# Editing a nanobody against an AsnC-family transcriptional regulator

The surface covered by this nanobody consisted mainly of a helical stretch, bearing both acidic and hydrophobic side chains, and the exposed edge of a neighbouring strand. It belongs to an AsnC-family transcriptional regulator from Bacillota, and the target sequence may represent just one domain. Every structure and change in binding described here was computed rather than measured.

Target: MSCYFEIETKPDNLSQVTDILYKNDTVTQIYRVTGRDKLHVHAVASSSDEMELFLHNVIDTLPGIVSCSCNTILSRIKDIKGLRL

Starting nanobody: QVQLVESGGGLVQAGGSLRLSCAASGSISSYSSMGWYRQAPGKQRELVAAILSSGKIYYADSVKGRFTLSRDNAKNTVYLQMNSLKPEDTAVYYCNVWYQRAYWGQGTQVTVSS

A model of the two together, with the target as the first chain:
Amino acid sequence: MSCYFEIETKPDNLSQVTDILYKNDTVTQIYRVTGRDKLHVHAVASSSDEMELFLHNVIDTLPGIVSCSCNTILSRIKDIKGLRL
Amino acid sequence: QVQLVESGGGLVQAGGSLRLSCAASGSISSYSSMGWYRQAPGKQRELVAAILSSGKIYYADSVKGRFTLSRDNAKNTVYLQMNSLKPEDTAVYYCNVWYQRAYWGQGTQVTVSS
Repeated sequence: MSCYFEIETKPDNLSQVTDILYKNDTVTQIYRVTGRDKLHVHAVASSSDEMELFLHNVIDTLPGIVSCSCNTILSRIKDIKGLRL
Repeated sequence: QVQLVESGGGLVQAGGSLRLSCAASGSISSYSSMGWYRQAPGKQRELVAAILSSGKIYYADSVKGRFTLSRDNAKNTVYLQMNSLKPEDTAVYYCNVWYQRAYWGQGTQVTVSS
């Protein structure tokens, strides 16, 4: 199950929020985008229960959040070409 | 367009009990999940208890066995029964609901005196 988050933070909290999300294994991609201190975040969990726990344990406890939305990704019409190591 | 109203906070002696309510209003067909959080002065907000859309309930370790979360779907309301309260439970308690985005209540103060 994959979700797409749009997260707006207070300016002073952007780096702290980014660090928390970067360290979390449920988060697969983080993009800083134009606008007020906004992040676009992709997350993947094995079930809807695991995704909801991520919401409550991680997202809902982030410092300085102004707004947060979540959309479930229904399909990947065109996907990112992966890095090979 | 979702409004959340917390109630039931107050001053209570250690060992006492309180029941918090969080009522959701507005044009809503369903909820994905709801949670209770608390924040003491100078501390980060922490999860207290959550009910998932599946009906599964999770508690923070510090409240397990003392707090009980329940939901009345007909009233779009969750309840947090808080028993064996300790001074460490003193905080502003917030509820939220996820419906495409997070909606938060304004909080209710719980104060536990020794």

Residues are numbered sequentially along each chain, not by an antibody scheme. In the starting model, the binder's CDR2 lay against target D49, E52 and L53. CDR1 and the framework met target H56, the framework and CDR3 shared target D60, and CDR3 followed the target strand from C68 to C70.

All edits were made to the binder. Each step was built on, and compared with, the best design so far, called the reference.

## Step 1: A102->H

With A102->H introduced in CDR3, predicted affinity fell. The alanine had paired its backbone with that of target C68, whereas the variant could not be placed reliably on the target. Histidine offers the same backbone groups, so its ring may have been hard to accommodate beside the strand.

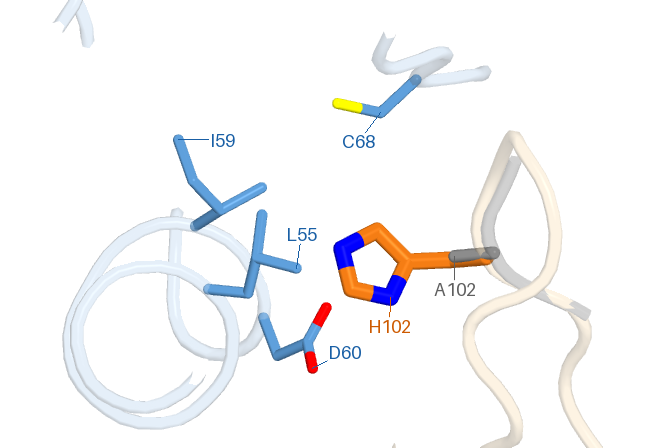
A102->H laid onto the reference pose near target L55, I59, D60 and C68, with the old side chain gray, the new one orange and target residues blue. These views use one predicted model apiece and draw its polar contacts as dashes; the text counts only contacts that most of the models share.

## Step 2: S33->T, L52->N, S53->R and Y58->W

The variant combining S33->T in CDR1 with L52->N, S53->R and Y58->W in CDR2 was predicted to bind far more weakly than the reference. Binder S33 and S53 had hydrogen-bonded to target H56 and E52, respectively, while binder L52 and Y58 both rested against target L53. No dependable complex emerged, and no single edit could be blamed.

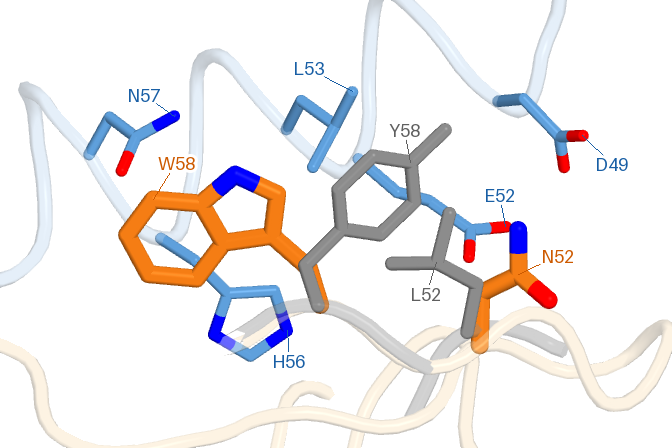
L52->N and Y58->W laid onto the reference pose beside target D49, E52, L53, H56 and N57.

## Step 3: M34->Q, N96->R, W98->I and Q100->Y

Together, M34->Q in CDR1 and N96->R, W98->I and Q100->Y in CDR3 were predicted to weaken binding. Binder R96 replaced a hydrogen bond to target D60 with a salt bridge, but I98 only grazed target H56, giving up the tryptophan's broad contact across helix and strand. Neither Q34 nor Y100 made lasting contact, and the backbone bonds to target C68 and C70 disappeared. The salt bridge apparently could not repay the release of the strand.

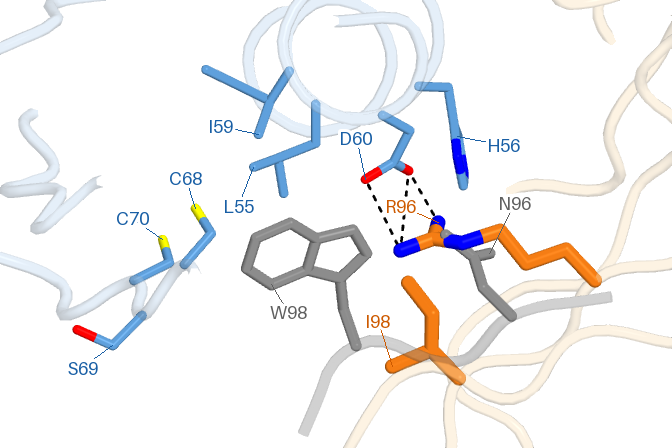
W98->I and N96->R with target L55, H56, I59, D60, C68, S69 and C70.

## Step 4: G35->T

With G35->T in CDR1, the binder plausibly bound less well, according to the prediction. The glycine had lightly touched target H56, and the variant's position was uncertain. Glycine has no side chain, so this spot may have lacked room for a branched one.

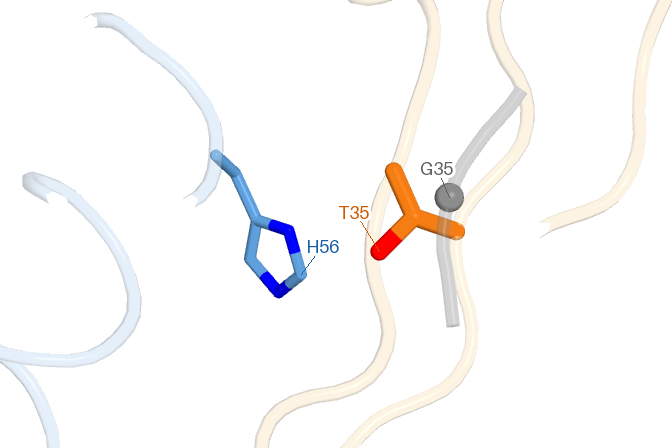
G35->T beside target H56.

## Step 5: G35->Y, S54->K, N96->H and W98->Y

The variant carrying G35->Y, S54->K, N96->H and W98->Y greatly underperformed the reference in predicted binding. These edits spanned all the CDRs, replacing the glycine near target H56 and the residues that hydrogen-bonded to target D49 and D60. Without a trustworthy model of the complex, their effects could not be separated.

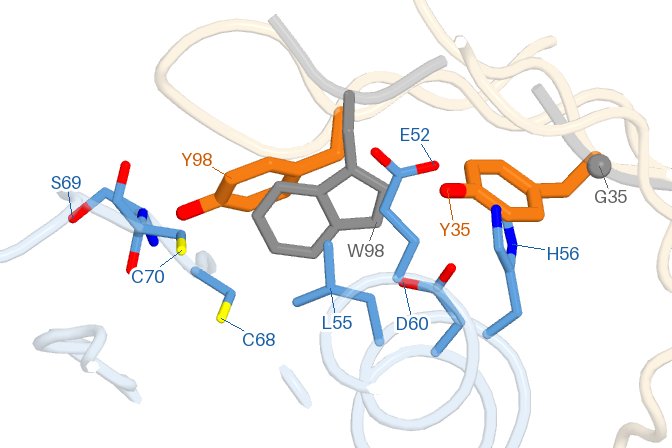
W98->Y and G35->Y laid onto the reference pose near target E52, L55, H56, D60, C68, S69 and C70.

## Step 6: W98->I

On its own, W98->I seemed to diminish predicted affinity sharply, and left no well-defined binding mode. The CDR3 tryptophan had lain against target L55, I59, D60 and the strand from C68 to C70, while hydrogen-bonding to D60. Isoleucine is also hydrophobic, but lacks the broad ring and its NH donor, which suggested that greasiness alone was not enough.

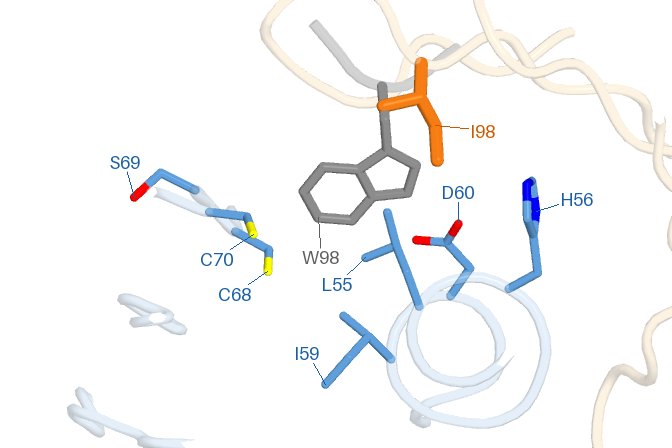
W98->I among target L55, H56, I59, D60, C68, S69 and C70.

## Step 7: S32->V, L52->I, Y58->S and R101->G

With S32->V, L52->I, Y58->S and R101->G introduced, computed affinity dropped. Binder position 32 made no consistent contact before or after. In CDR2, I52 still met target D49 and E52 but lost L53, which S58 only brushed. In CDR3, G101 merely skimmed the strand, and W98 lost contact with target S69. Thinner coverage of both patches probably contributed.

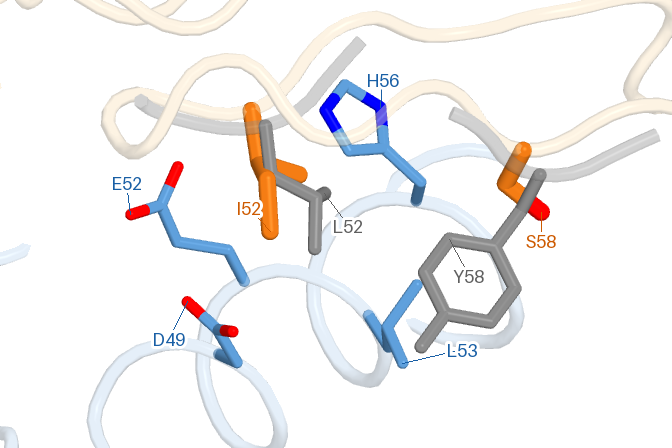
L52->I and Y58->S with target D49, E52, L53 and H56.

## Step 8: L52->R

The L52->R variant was predicted to bind much more weakly than the reference. The CDR2 leucine had nestled against target D49, E52 and L53. Arginine might seem a natural partner for those acids, yet the variant found no reliable placement, suggesting that leucine's shape mattered more than complementary charge.

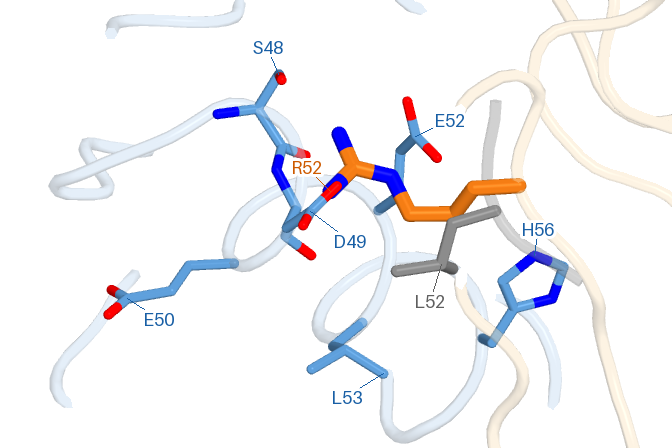
L52->R laid onto the reference pose near target S48, D49, E50, E52, L53 and H56.

## Step 9: N96->Q

N96->Q in CDR3 was predicted to weaken binding greatly. The asparagine had hydrogen-bonded to target D60, and the variant could not be positioned with confidence. Glutamine carries the same amide one carbon farther out, so the site probably required a particular reach.

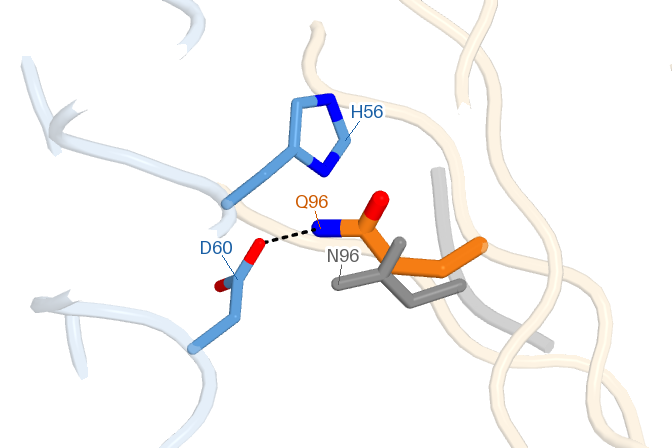
N96->Q with target H56 and D60.

## Step 10: S33->T

With S33->T alone, the binder plausibly bound better, according to the prediction. This CDR1 residue kept its hydrogen bond to target H56 and gained contact with target E52. Threonine retains serine's hydroxyl and adds a methyl group, which probably filled a little space against the helix. The edit, also present in step 2, was carried forward into a new reference.

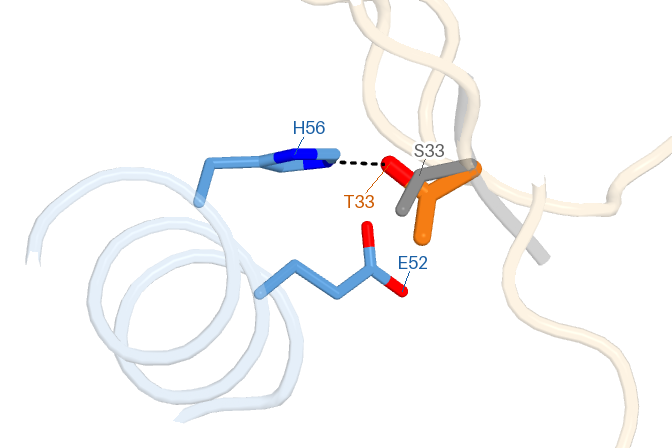
S33->T with target E52 and H56.

## Step 11: R101->Q

The R101->Q variant fell far short of the reference in predicted binding. The CDR3 arginine had leaned on target S69, whereas glutamine only grazed target C68. Shortening the side chain also removed a positive charge facing a largely acidic site, but the contacts did not fully explain so large a loss.

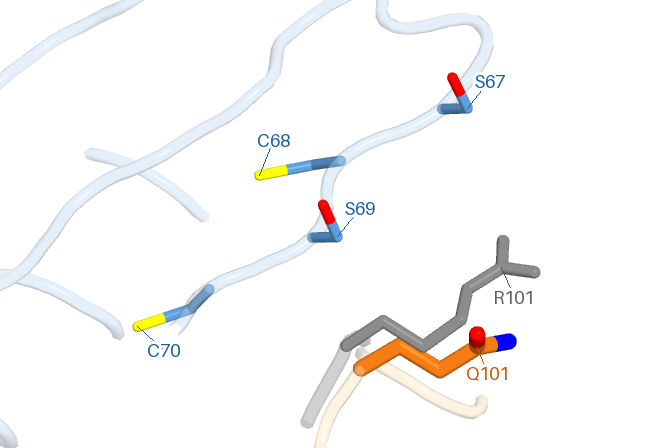
R101->Q beside target S67, C68, S69 and C70.

## Step 12: S53->E

S53->E in CDR2 appeared to reduce modelled affinity steeply. The backbone hydrogen bond to target E52 survived, but the serine's side-chain bond did not, and the new glutamate lay against that same acidic residue. Exchanging a hydrogen-bond donor for a like charge was the likely cost in this reference.

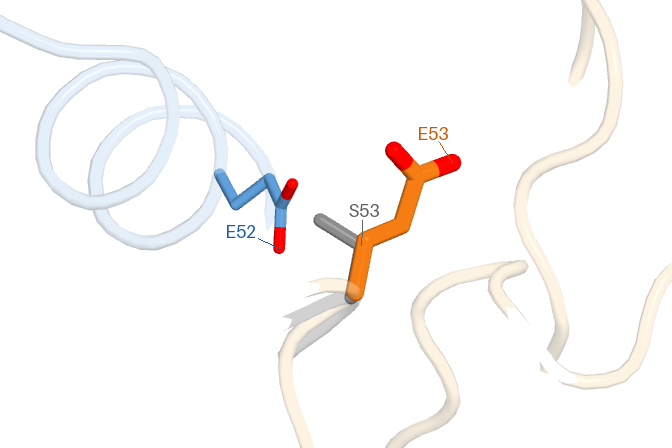
S53->E beside target E52.

## Step 13: K56->M

With K56->M introduced in CDR2, predicted affinity fell a long way. The lysine had only just reached target D49, and methionine made fuller contact with it. More contact was therefore no guarantee of improvement: a neutral side chain presumably forfeited the electrostatic attraction to the aspartate.

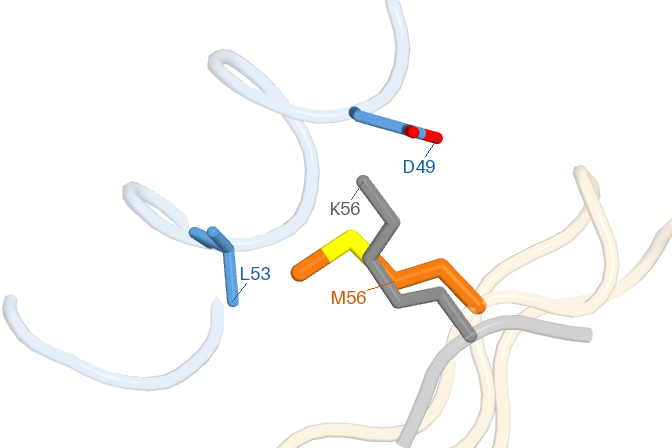
K56->M with target D49 and L53.

## Step 14: Y58->D

The Y58->D variant was predicted to bind more tightly than the reference. Like the tyrosine, this CDR2 aspartate rested against target L53, but it also hydrogen-bonded to target N57, whose amide can donate to a carboxylate. Binder T33 additionally settled against target H56. These gains may have accounted for the improvement, and the new reference carried S33->T and Y58->D.

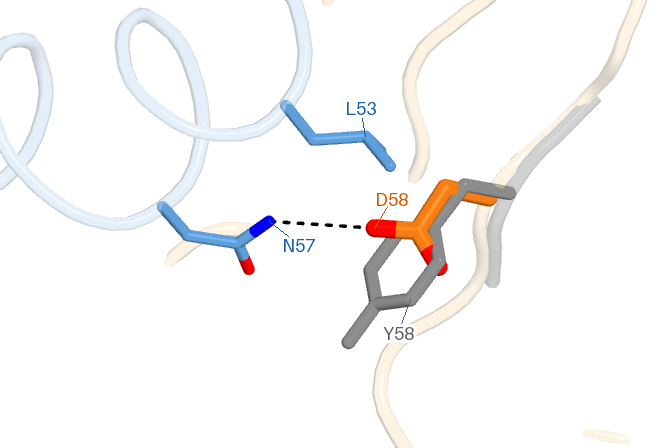
Y58->D with target L53 and N57.

## Step 15: M34->S, L52->K, K56->Y and R101->N

In combination, M34->S, L52->K, K56->Y and R101->N were predicted to weaken binding severely, and gave no credible complex. Binder K56, which by now formed a salt bridge with target D49, was replaced along with the leucine against the helix and the arginine against the strand. Single edits at each of those positions had already been costly, so several may have contributed.

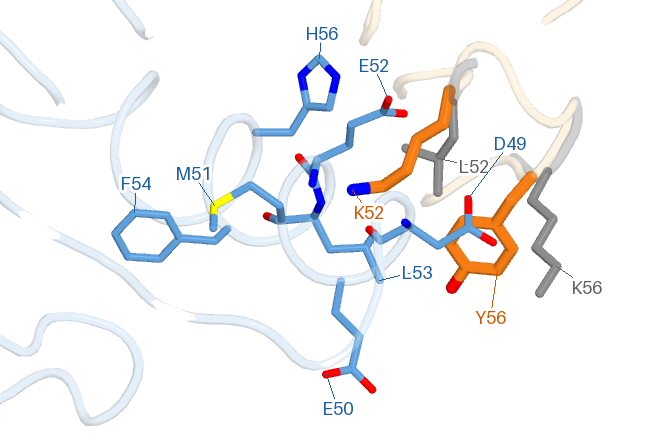
L52->K and K56->Y laid onto the reference pose near target D49, E50, M51, E52, L53, F54 and H56.

## Step 16: M34->S, S53->E, Y99->E and A102->Q

With M34->S, S53->E, Y99->E and A102->Q in place, the prediction was that the binder plausibly bound better. In CDR3, Q102 kept the backbone bond to target C68, added close contact with that residue and hydrogen-bonded to target D60. Its flexible amide may have fitted where the histidine ring of step 1 had not. Binder T33 gained a hydrogen bond to target E52, while binder R101 lost contact with target S69.

Binder position 34 still only brushed target H56, and position 99 remained without lasting contact. Binder E53 again sat near the like charge of target E52, so the penalty seen in step 12 was either outweighed or dependent on context. No edit could be credited individually, and all were carried into the new reference.

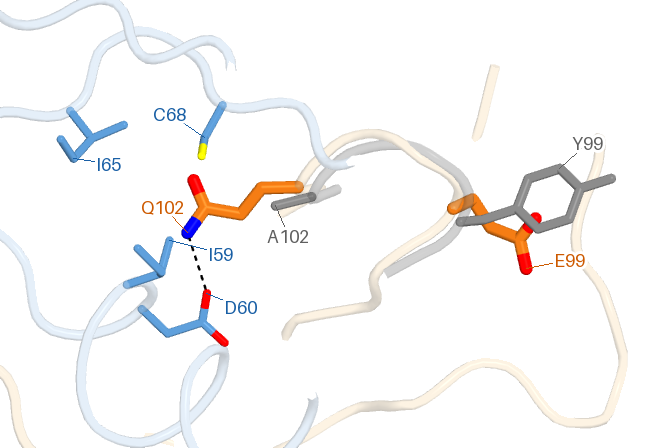
A102->Q and Y99->E with target I59, D60, I65 and C68.

## Step 17: K56->R

The K56->R variant roughly matched the reference in predicted binding. The lysine's salt bridge with target D49 gave way to glancing contacts with target D49, E50 and L53. Set beside step 13, this suggested that positive charge mattered more here than a particular salt bridge. The reference kept its lysine.

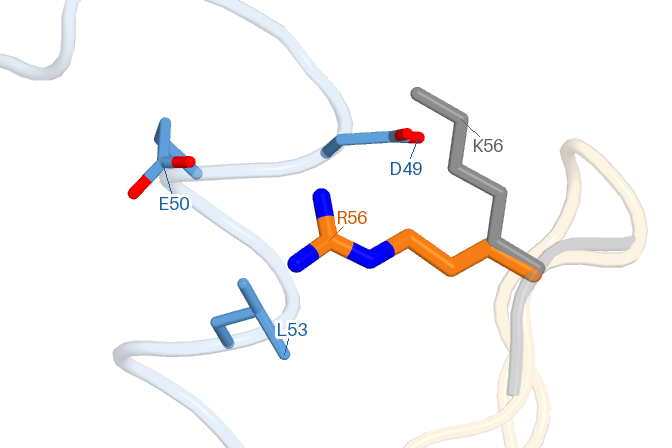
K56->R with target D49, E50 and L53.

## Step 18: G35->D

G35->D seemed to cut predicted affinity drastically, leaving the binder's placement unresolved. As with threonine and tyrosine, a side chain may have crowded the CDR1 position where glycine approached target H56. Aspartate could also have been repelled by target D60.

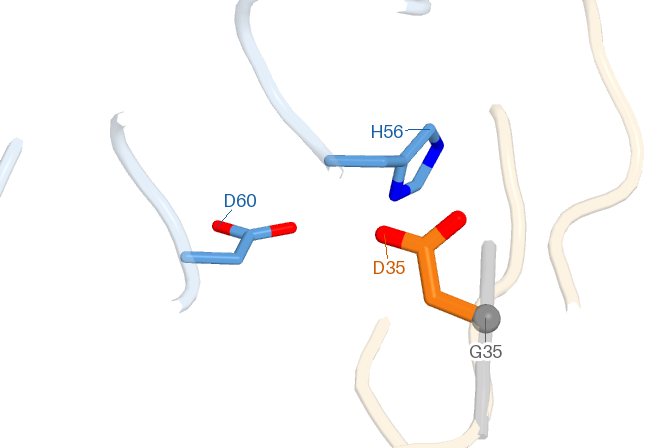
G35->D laid onto the reference pose near target H56 and D60.

## Step 19: S54->D

With S54->D introduced in CDR2, computed affinity fell heavily, and no reliable complex was obtained. The serine had hydrogen-bonded to target D49. An ionized aspartate side chain cannot donate such a bond, and would probably have repelled its intended neighbourhood of acidic residues.

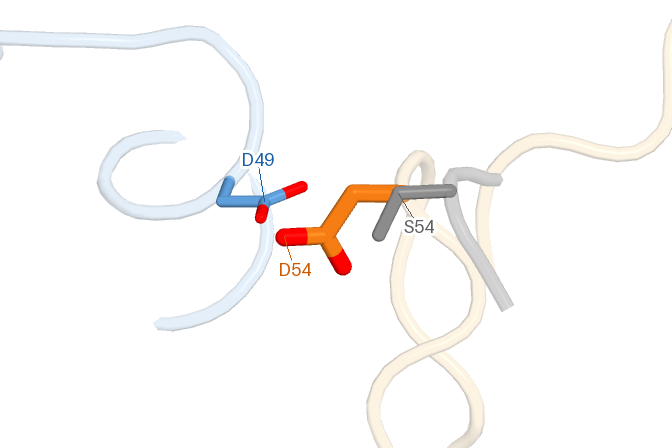
S54->D laid onto the reference pose beside target D49.

## The final design

The best design overall came from step 16 and carried S33->T, M34->S, S53->E, Y58->D, Y99->E and A102->Q. It was predicted to bind far better than the starting nanobody, with a confidently modelled interface. Binder D58 still rested against target L53, although its hydrogen bond to target N57 was no longer evident.

Final nanobody: QVQLVESGGGLVQAGGSLRLSCAASGSISSYSTSGWYRQAPGKQRELVAAILESGKIDYADSVKGRFTLSRDNAKNTVYLQMNSLKPEDTAVYYCNVWEQRQYWGQGTQVTVSS

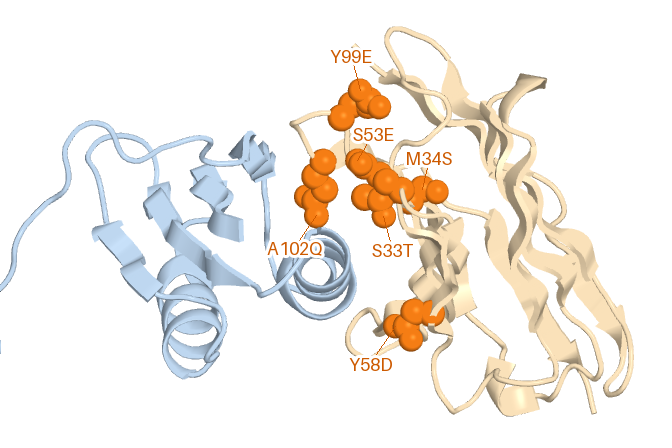
The whole final complex, with the target pale blue, the binder pale orange and side chains that differ from the start as orange spheres.

## What this target wants from a binder

The predictions favored a binder that spanned helix and strand. Binder W98 bridged them, and its backbone-bonded neighbours at positions 100 and 102 held target C70 and C68. Target D60 was met by hydrogen bonds from binder Y37, N96, W98 and Q102, with framework R45 bonding to its backbone and W104 lying alongside. Arginine was preferred to glutamine at binder position 101, for reasons that remained unclear.

Around target H56, the favored arrangement was threonine at binder position 33 and glycine at 35, supported by framework Y37 and L47 and by A50 in CDR2. Toward target D49, E52 and L53, the predictions favored leucine at binder position 52, serine at 54, a positive charge at 56 and aspartate over tyrosine at 58.

The changes to avoid, on these predictions, were shrinking binder W98, lengthening N96, adding a side chain at 35, and placing arginine at 52 or an acid at 54. Glutamate at binder position 53 was tolerated only in company with other edits. Although the site was acidic, the predictions favored shape and well-placed hydrogen bonds over simply adding positive charge.